# Refining a nanobody against a YlxP-like protein

The target is a bacterial YlxP-like protein, or possibly one domain of it. Its binding site is a largely hydrophobic surface of β-strands and adjoining loops, with a few acidic side chains.

Target sequence: MVLGVLTVEYRLHGNDSLKGKRRIANSLKQKVRNTFNVAIAEVETEDSLTMLRLAVVSVSNSHQHLQSRLDKCLAMMEAVCPEEMVYSDIEIFAAD

Starting nanobody: EVQLVESGGRLVRTGGSLRLSCAASGRTSSIRAYGWFRQAPGKEREVVAAILVRVGLAWHADFVKGRFTISRDNAKNTVYLQMNSLKPEDTAVYYCAAGVKVGGIYQFAYWGQGTQVTVSS

Folding the sequences together gives this model.
Amino acid sequence: MVLGVLTVEYRLHGNDSLKGKRRIANSLKQKVRNTFNVAIAEVETEDSLTMLRLAVVSVSNSHQHLQSRLDKCLAMMEAVCPEEMVYSDIEIFAAD
Amino acid sequence: EVQLVESGGRLVRTGGSLRLSCAASGRTSSIRAYGWFRQAPGKEREVVAAILVRVGLAWHADFVKGRFTISRDNAKNTVYLQMNSLKPEDTAVYYCAAGVKVGGIYQFAYWGQGTQVTVSS
């Protein structure tokens, strides 16, 4: 049993409003939720107009399947969002 | 070292609600995630829900989605599992666990002794 955390951060070039940021964030979150069995939320950048940090969490019985799911999730997020991804990281917790 | 103590497990009827608590003490600043797990007799232990400490993001297993909610009170180092619309198949021993980084590896290294939840027809 493993728990995995994918963290990504985007720079939002030219964004100057919370409404604009929310539109970008909500679209991306919906695409991720519709494609993968994961939870996703903005973390640590709620007060920024120009940065969007997202955390993705999932669980599997298989380390290999979880690693693959999060790798695919990262690849999709990079492909569908035109904003610059400046950071990404995957952490996996074993539960035995 | 971290100590976890669960409480709140009891007998409830189908459709009822119950709130489990998990109090953490010791080196709680090292904890990166909390999880609720359960094990019914003759079955493998399964994860019910998890929550990340720093960012508060929660995950719930599909079999409890919409019925159970993990939450955390940062000030009290306490993690909760709110259990609604309980079914007989929710009968199990429920365990709280804490995830830490040990030797470069993240793992759920600390476990409570468990609290029994029994859901009657």
């Amino acid at each position: 049993m493993v728990l995995g955390v994918l963290t990504v951060e985007y720079r939002l070039h030219g964004n100057d409003s919370l409404k604009g940021k929310r539109r970008i964030a909500n679209s991306l979150k919906q695409k991720v939720r519709n494609t993968f069995n994961v939870a996703i939320a903005e973390v640590e950048t709620e007060d920024s107009l120009t940065m969007l940090r997202l955390a993705v969490v999932s669980v599997s019985n298989s380390h290999q399947h979880l690693q693959s799911r999060l790798d695919k999730c990262l690849a999709m997020m990079e492909a569908v969002c035109p904003e610059e991804m400046v950071y990404s990281d995957i952490e996996i917790f074993a539960a035995d | 070292e971290v100590q976890l103590v669960e409480s709140g497990g009891r007998l409830v009827r189908t459709g009822g609600s119950l709130r489990l608590s998990c109090a953490a003490s010791g080196r709680t600043s090292s904890i990166r995630a909390y999880g609720w797990f359960r094990q019914a007799p003759g079955k493998e232990r399964e994860v019910v829900a998890a929550i990340l400490v720093r960012v508060g993001l929660a995950w719930h297993a599909d079999f409890v989605k919409g019925r159970f909610t993990i939450s955390r009170d940062n000030a009290k180092n306490t993690v909760y599992l709110q259990m609604n619309s309980l079914k007989p198949e929710d009968t199990a021993v429920y365990y709280c666990a804490a995830g830490v980084k040990v030797g470069g590896i993240y793992q759920f290294a600390y476990w409570g002794q468990g609290t029994q939840v029994t859901v009657s027809s």

Numbering runs sequentially along each chain and follows no antibody scheme. Every substitution is made in the binder, on the best design so far. All structures and effects described here are computed predictions, and measured binding could differ.

## Step 1: Arg32→Tyr

Arg32, in CDR1, rests against target Phe93. The predicted effect of replacing it with tyrosine is negative. The variant cannot be placed reliably on the target, so no contacts explain the loss, and arginine stays.

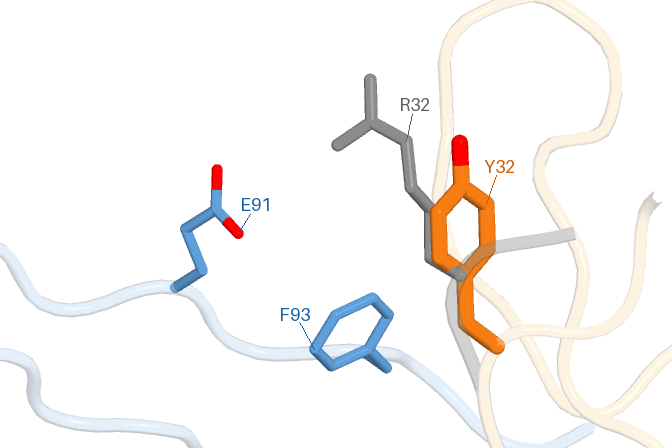
Arg32→Tyr near target Glu91 and Phe93, with the old side chain gray, the new one orange and target residues blue. Each close-up shows one of several predicted models, with close polar atoms joined by dashes; the text counts only contacts that most of the models share.

## Step 2: Gly99→Ala, Lys101→Ile and Tyr106→His

All three positions lie in CDR3. Gly99 grazes target Phe93, and Lys101 has no lasting contact. Tyr106 hydrogen-bonds to target Glu91, lies along Glu91, Ile92 and Phe93, and pairs its backbone with that of Ala94.

The combination is expected to enhance affinity and becomes the best design so far. Ala99 and Ile101 both meet target Phe93. His106 keeps the packing and backbone bond, though here it lacks the hydrogen bond to Glu91, and binder Gln107 loosens from target Ala94. More nonpolar cover for Phe93 may explain the gain, but no single substitution can be credited.

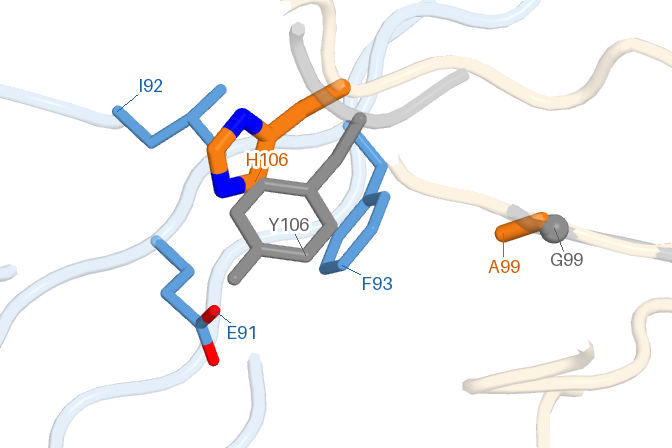
Tyr106→His and Gly99→Ala beside target Glu91, Ile92 and Phe93.

## Step 3: Arg32→Lys

Arg32 now forms a salt bridge with target Glu91 as well as touching Phe93. With lysine in its place, computed binding goes down. Lys32 retains the positive charge and the Phe93 contact but loses the bridge, perhaps because its shorter side chain cannot serve both partners. That loss appears to matter in this design.

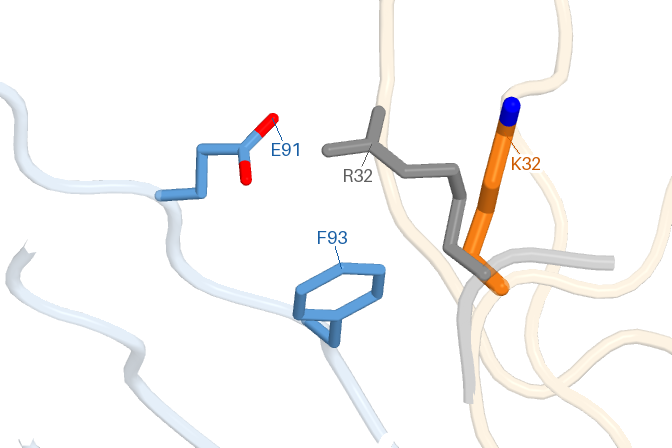
Arg32→Lys with target Glu91 and Phe93.

## Step 4: Ala99→Gly, His106→Tyr and Gln107→Lys

Ala99 contacts target Phe93, while His106 runs along Glu91 to Phe93 and bonds to the Ala94 backbone. Its CDR3 neighbor Gln107 only brushes target Phe93 and Ala94.

This variant comes out far behind in the prediction, with no dependable binding geometry. Two substitutions undo part of step 2, which plausibly contributes, although their effects cannot be separated from that of the lysine.

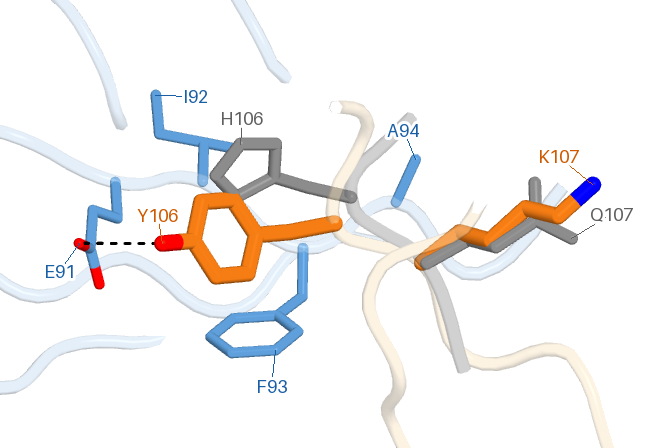
His106→Tyr and Gln107→Lys along target Glu91, Ile92, Phe93 and Ala94.

## Step 5: Gln107→Lys

Gln107, at the fringe of target Phe93 and Ala94, is now changed alone. The substitution is expected to reduce affinity, though by less than the previous combination. Lys107 makes the same glancing contacts, which leaves the decline unexplained. The step 2 design remains the best so far.

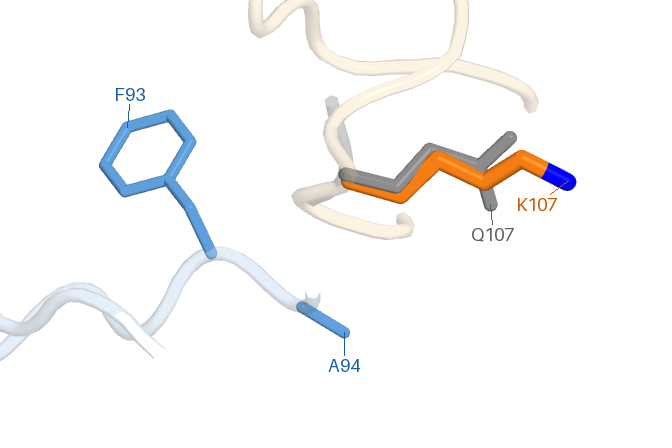
Gln107→Lys next to target Phe93 and Ala94.

## Step 6: Ala50→Phe

Ala50, in CDR2, just reaches target Leu3. Computed binding goes down sharply with phenylalanine, and the arrangement of the complex becomes uncertain. A hydrophobic neighborhood does not guarantee spare room, and the ring probably crowds a space that accommodates a methyl group.

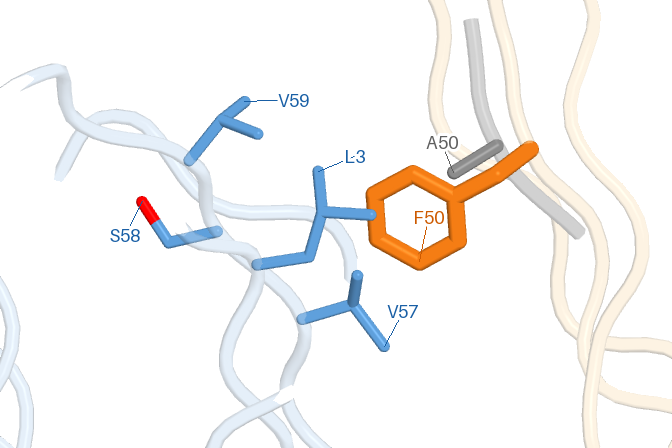
Ala50→Phe among target Leu3, Val57, Ser58 and Val59.

## Step 7: Val55→Arg

The binder's Val55, also in CDR2, sits against target Val43. For arginine, the predicted effect is strongly negative, and no reliable complex emerges. Although target Glu44 offers an opposite charge nearby, a long, charged side chain is likely a poor replacement for a compact nonpolar contact.

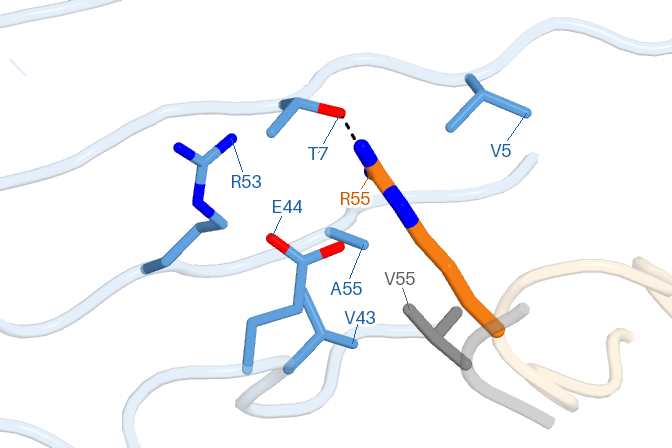
Val55→Arg with target Val5, Thr7, Val43, Glu44, Arg53 and Ala55.

## Step 8: Val53→Ala

Val53 belongs to CDR2 but makes no consistent contact with the target. Trimming it to alanine makes computed binding go up substantially, and the substitution is carried forward.

Ala53 makes no consistent contact either, so direct interactions do not explain the gain. One possibility is that the smaller side chain lets the loop settle into a shape that presents its neighbors better.

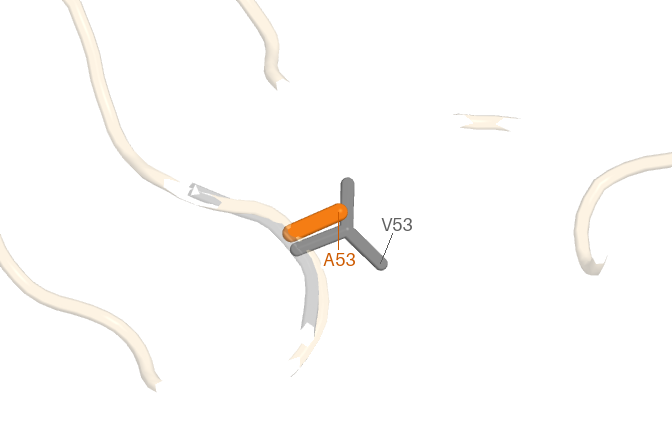
Val53→Ala, with no target residue close enough to be drawn.

## Step 9: Arg32→Lys, Arg54→Lys and His106→Tyr

In the current design, Arg32 bridges to target Glu91 and touches Phe93, while Arg54 in CDR2 forms a salt bridge with target Glu44. His106 contacts target Glu91 and Phe93, with hydrogen bonds to Glu91 and the Ala94 backbone.

Together, the substitutions are expected to reduce affinity greatly. Lys54 preserves its bridge, but Lys32 does not. Tyr106 adds contact with target Ile92 yet gives up the Glu91 hydrogen bond, and binder Ile101 slips off Phe93. Losing both polar links to Glu91 along with some ring cover is a plausible joint cause.

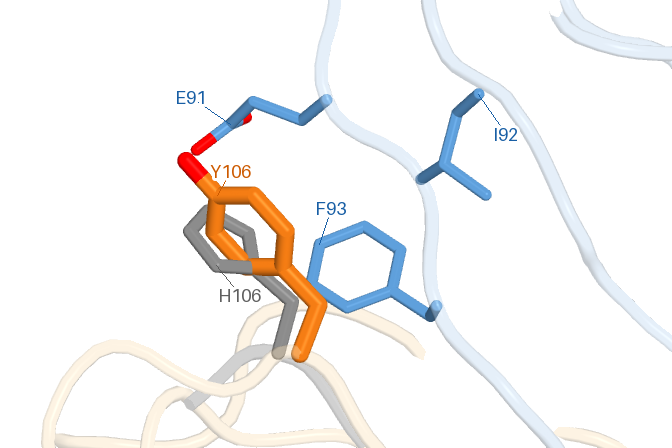
His106→Tyr against target Glu91, Ile92 and Phe93.

## Step 10: Arg32→Tyr, Leu57→Ile and Ile101→Leu

Arg32 engages target Glu91 and Phe93, and Ile101 meets the same ring. Leu57, in CDR2, spreads over target Ala39, Ile40, Ala55, Val56 and Val57.

The variant falls far behind in the prediction and has no trustworthy placement. Tyrosine cannot form the salt bridge and is already unfavorable in step 1. Exchanging leucine and isoleucine moves a branch point, which may also disturb packing, but the individual costs are unknown.

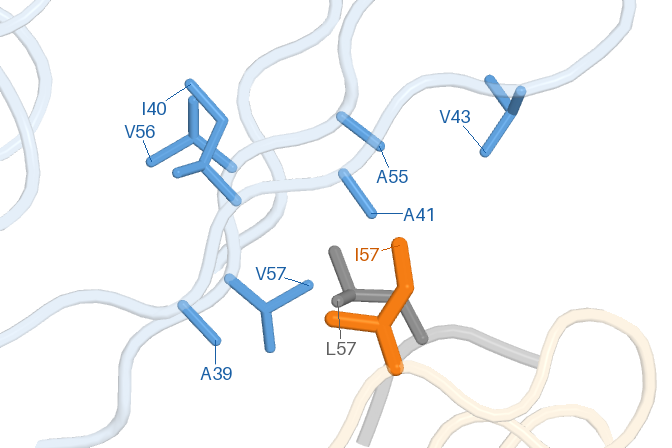
Leu57→Ile over target residues including Ala39, Ile40, Ala55, Val56 and Val57.

## Step 11: Gln107→Lys

Gln107 still skims target Phe93 and Ala94, now in a binder carrying Ala53. This time lysine leaves computed binding about the same, and glutamine is retained. The local contacts stay marginal, while binder Phe37 picks up target Met1. Read alongside step 5, this suggests that the cost of a peripheral substitution depends on the rest of the design.

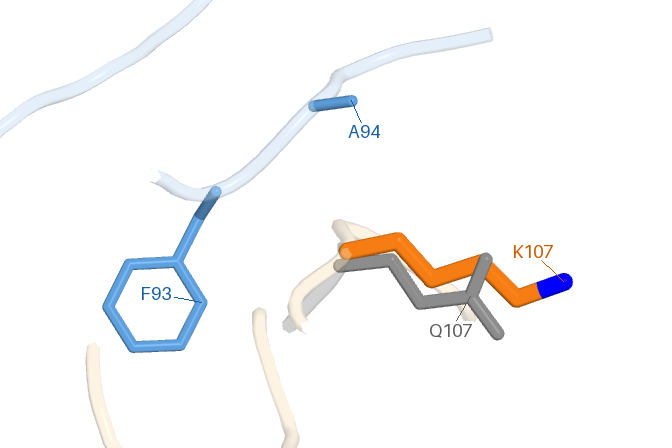
Gln107→Lys beside target Phe93 and Ala94.

## Step 12: Val100→Tyr, Ile101→His and Phe108→Asp

Within CDR3, Val100 lightly touches target Phe93 and Ile101 rests on it. Phe108 nestles among target Leu3, Phe93 and Ala95, with a backbone hydrogen bond to Ala94.

The predicted effect is strongly negative, and the binding mode is left unresolved. Asp108 is a likely contributor, since burying a carboxylate among nonpolar groups is costly, but the other two substitutions may share responsibility.

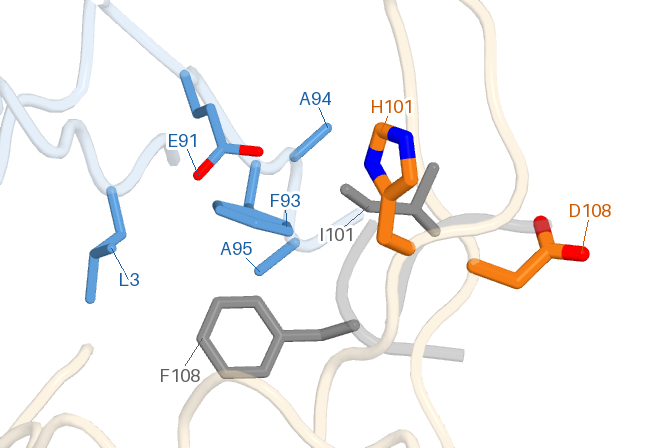
Phe108→Asp and Ile101→His, overlaid on the earlier design's pose, with target Leu3, Glu91, Phe93, Ala94 and Ala95.

## Step 13: Ala33→Val

Ala33, in CDR1, has no persistent contact with the target. Valine comes out ahead in the prediction and joins the best design so far.

Val33 reaches target Leu3 and Phe93, and the binder's framework residue Phe37 gains contact with target Met1. The two added methyl groups probably fill a gap beside the hydrophobic patch that binder Phe108 already uses.

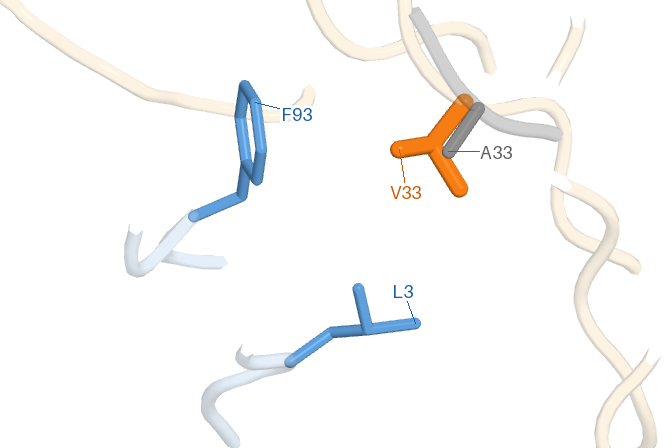
Ala33→Val with target Leu3 and Phe93.

## Step 14: Trp59→Met

Trp59, in CDR2, covers target Ala39, Val57 and Val59. Methionine is expected to reduce affinity markedly and is not kept.

Met59 retains those partners and also reaches target Asn37, Val38 and Ser58, while binder Val47, Ala50 and Leu57 gain packing. However, binder Arg45 loses its hydrogen bond to the target Asp96 backbone, and binder Val55 parts from Glu44. A flexible chain may touch more residues yet support the interface less well than a broad, rigid indole.

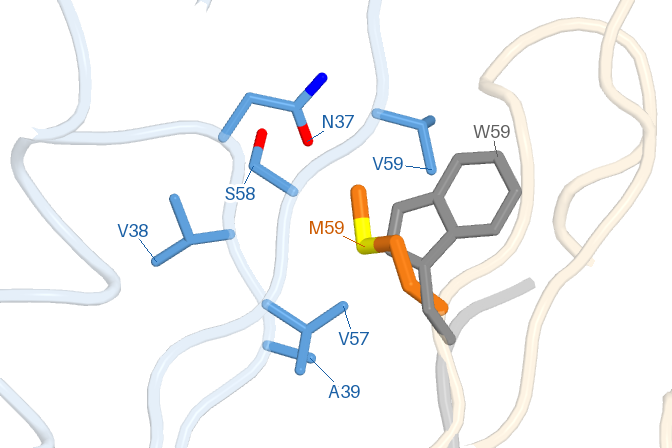
Trp59→Met among target Asn37, Val38, Ala39, Val57, Ser58 and Val59.

## Step 15: Arg32→Lys

Arg32, now next to Val33, still bridges to target Glu91 and contacts Phe93. The predicted effect of lysine here is roughly neutral, and arginine stays.

Lys32 again keeps the ring contact and loses the bridge, while binder Arg54 approaches the like-charged target Arg53. The contrast with step 3 suggests that the bridge is dispensable in some settings, perhaps when surrounding packing is better.

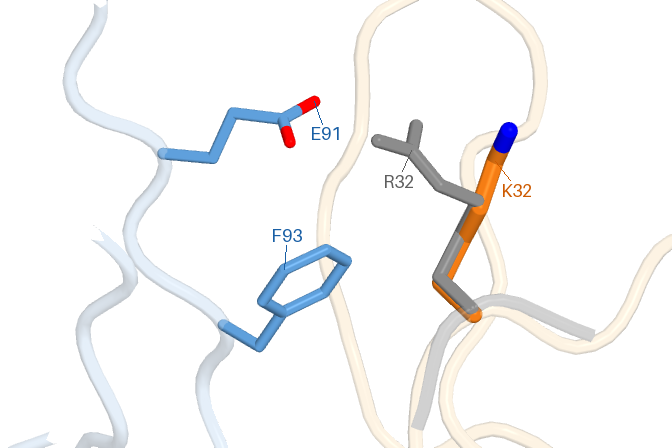
Arg32→Lys near target Glu91 and Phe93.

## Step 16: Leu52→Ser, Ala99→Gly and Phe108→His

Leu52, in CDR2, lies on target Val5 and Val57. Ala99 meets target Phe93, and Phe108 contacts target Leu3, Phe93 and Ala95 while bonding to the Ala94 backbone.

Computed binding goes down steeply, with no credible docked structure. Each substitution removes nonpolar surface, so the combination probably weakens both hydrophobic patches at once.

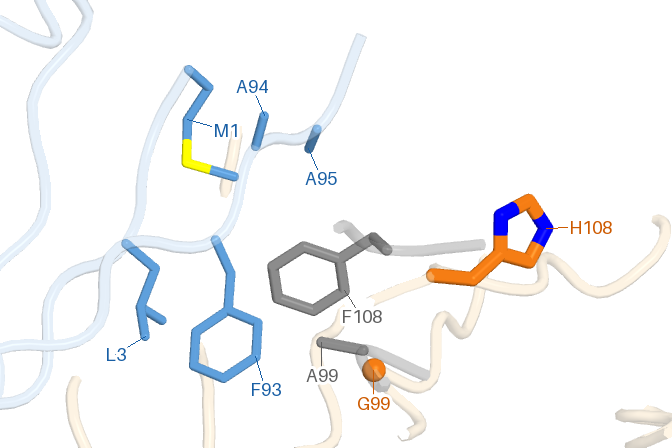
Phe108→His and Ala99→Gly, overlaid on the earlier design's pose, with target Met1, Leu3, Phe93, Ala94 and Ala95.

## Step 17: Leu52→Tyr

Leu52, seated against target Val5 and Val57, is now replaced alone. Tyrosine comes out far behind in the prediction, and its contacts cannot be assigned with confidence. Its larger, hydroxyl-bearing ring probably fits poorly where leucine complements two valines.

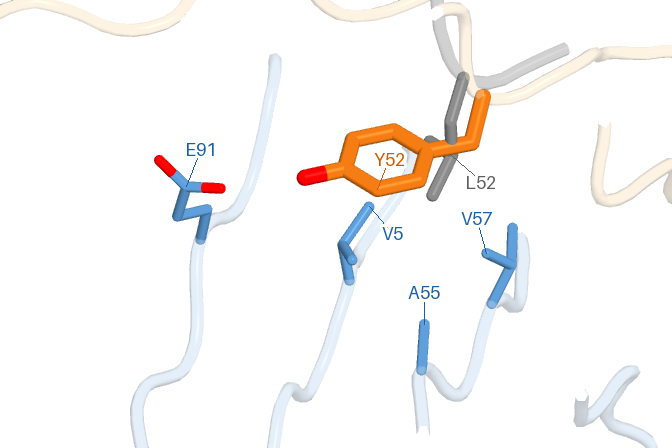
Leu52→Tyr with target Val5, Ala55, Val57 and Glu91.

## The resulting design

The best design overall is that of step 13, carrying Ala33→Val, Val53→Ala, Gly99→Ala, Lys101→Ile and Tyr106→His. It comes out far ahead of the starting nanobody in the prediction, with a confidently modelled interface.

Final sequence: EVQLVESGGRLVRTGGSLRLSCAASGRTSSIRVYGWFRQAPGKEREVVAAILARVGLAWHADFVKGRFTISRDNAKNTVYLQMNSLKPEDTAVYYCAAAVIVGGIHQFAYWGQGTQVTVSS

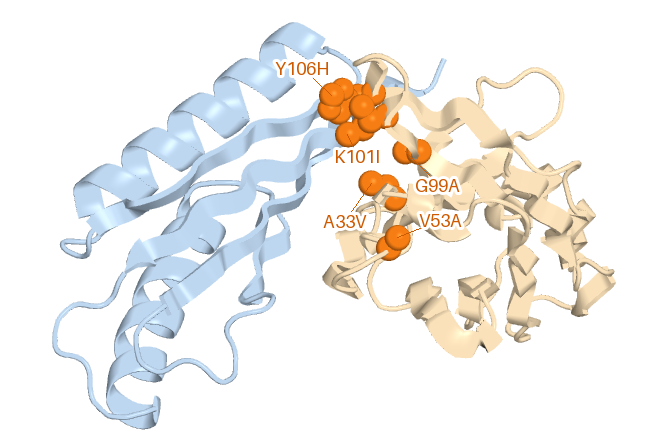
The final complex, with the target pale blue, the binder pale orange and side chains that differ from the start as orange spheres.

## What this target wants from a binder

The predictions favor close, mostly nonpolar packing around target Phe93 and Leu3. Binder Val33, Ala99 and Ile101 supply aliphatic groups, and Phe108 adds an aromatic ring. The backbones of His106 and Phe108 hydrogen-bond to target Ala94, aligning CDR3 with that strand.

A second patch, including target Val5, Ala39, Val43, Val57 and Val59, is best served in these predictions by binder Leu52, Val55 and Leu57 together with the broad ring of Trp59. Alanine is favored at binder positions 50 and 53, although the latter makes no stable contact.

Polar pairs complete the modelled interface: binder Arg32 and His106 with target Glu91, Arg54 with target Glu44, and Arg45 with the target Asp96 backbone. The value of the Arg32 bridge appears to depend on context.

In the binder, the predictions argue against the bulky rings tried at 32, 50 and 52, arginine at 55 and methionine at 59, and show no benefit from lysine at 107. Polar replacements at 52, 101 and 108 also look risky, although they appear only in combinations. Overall, the predictions favor preserving the existing hydrophobic anchors and adding modest nonpolar bulk where there is room.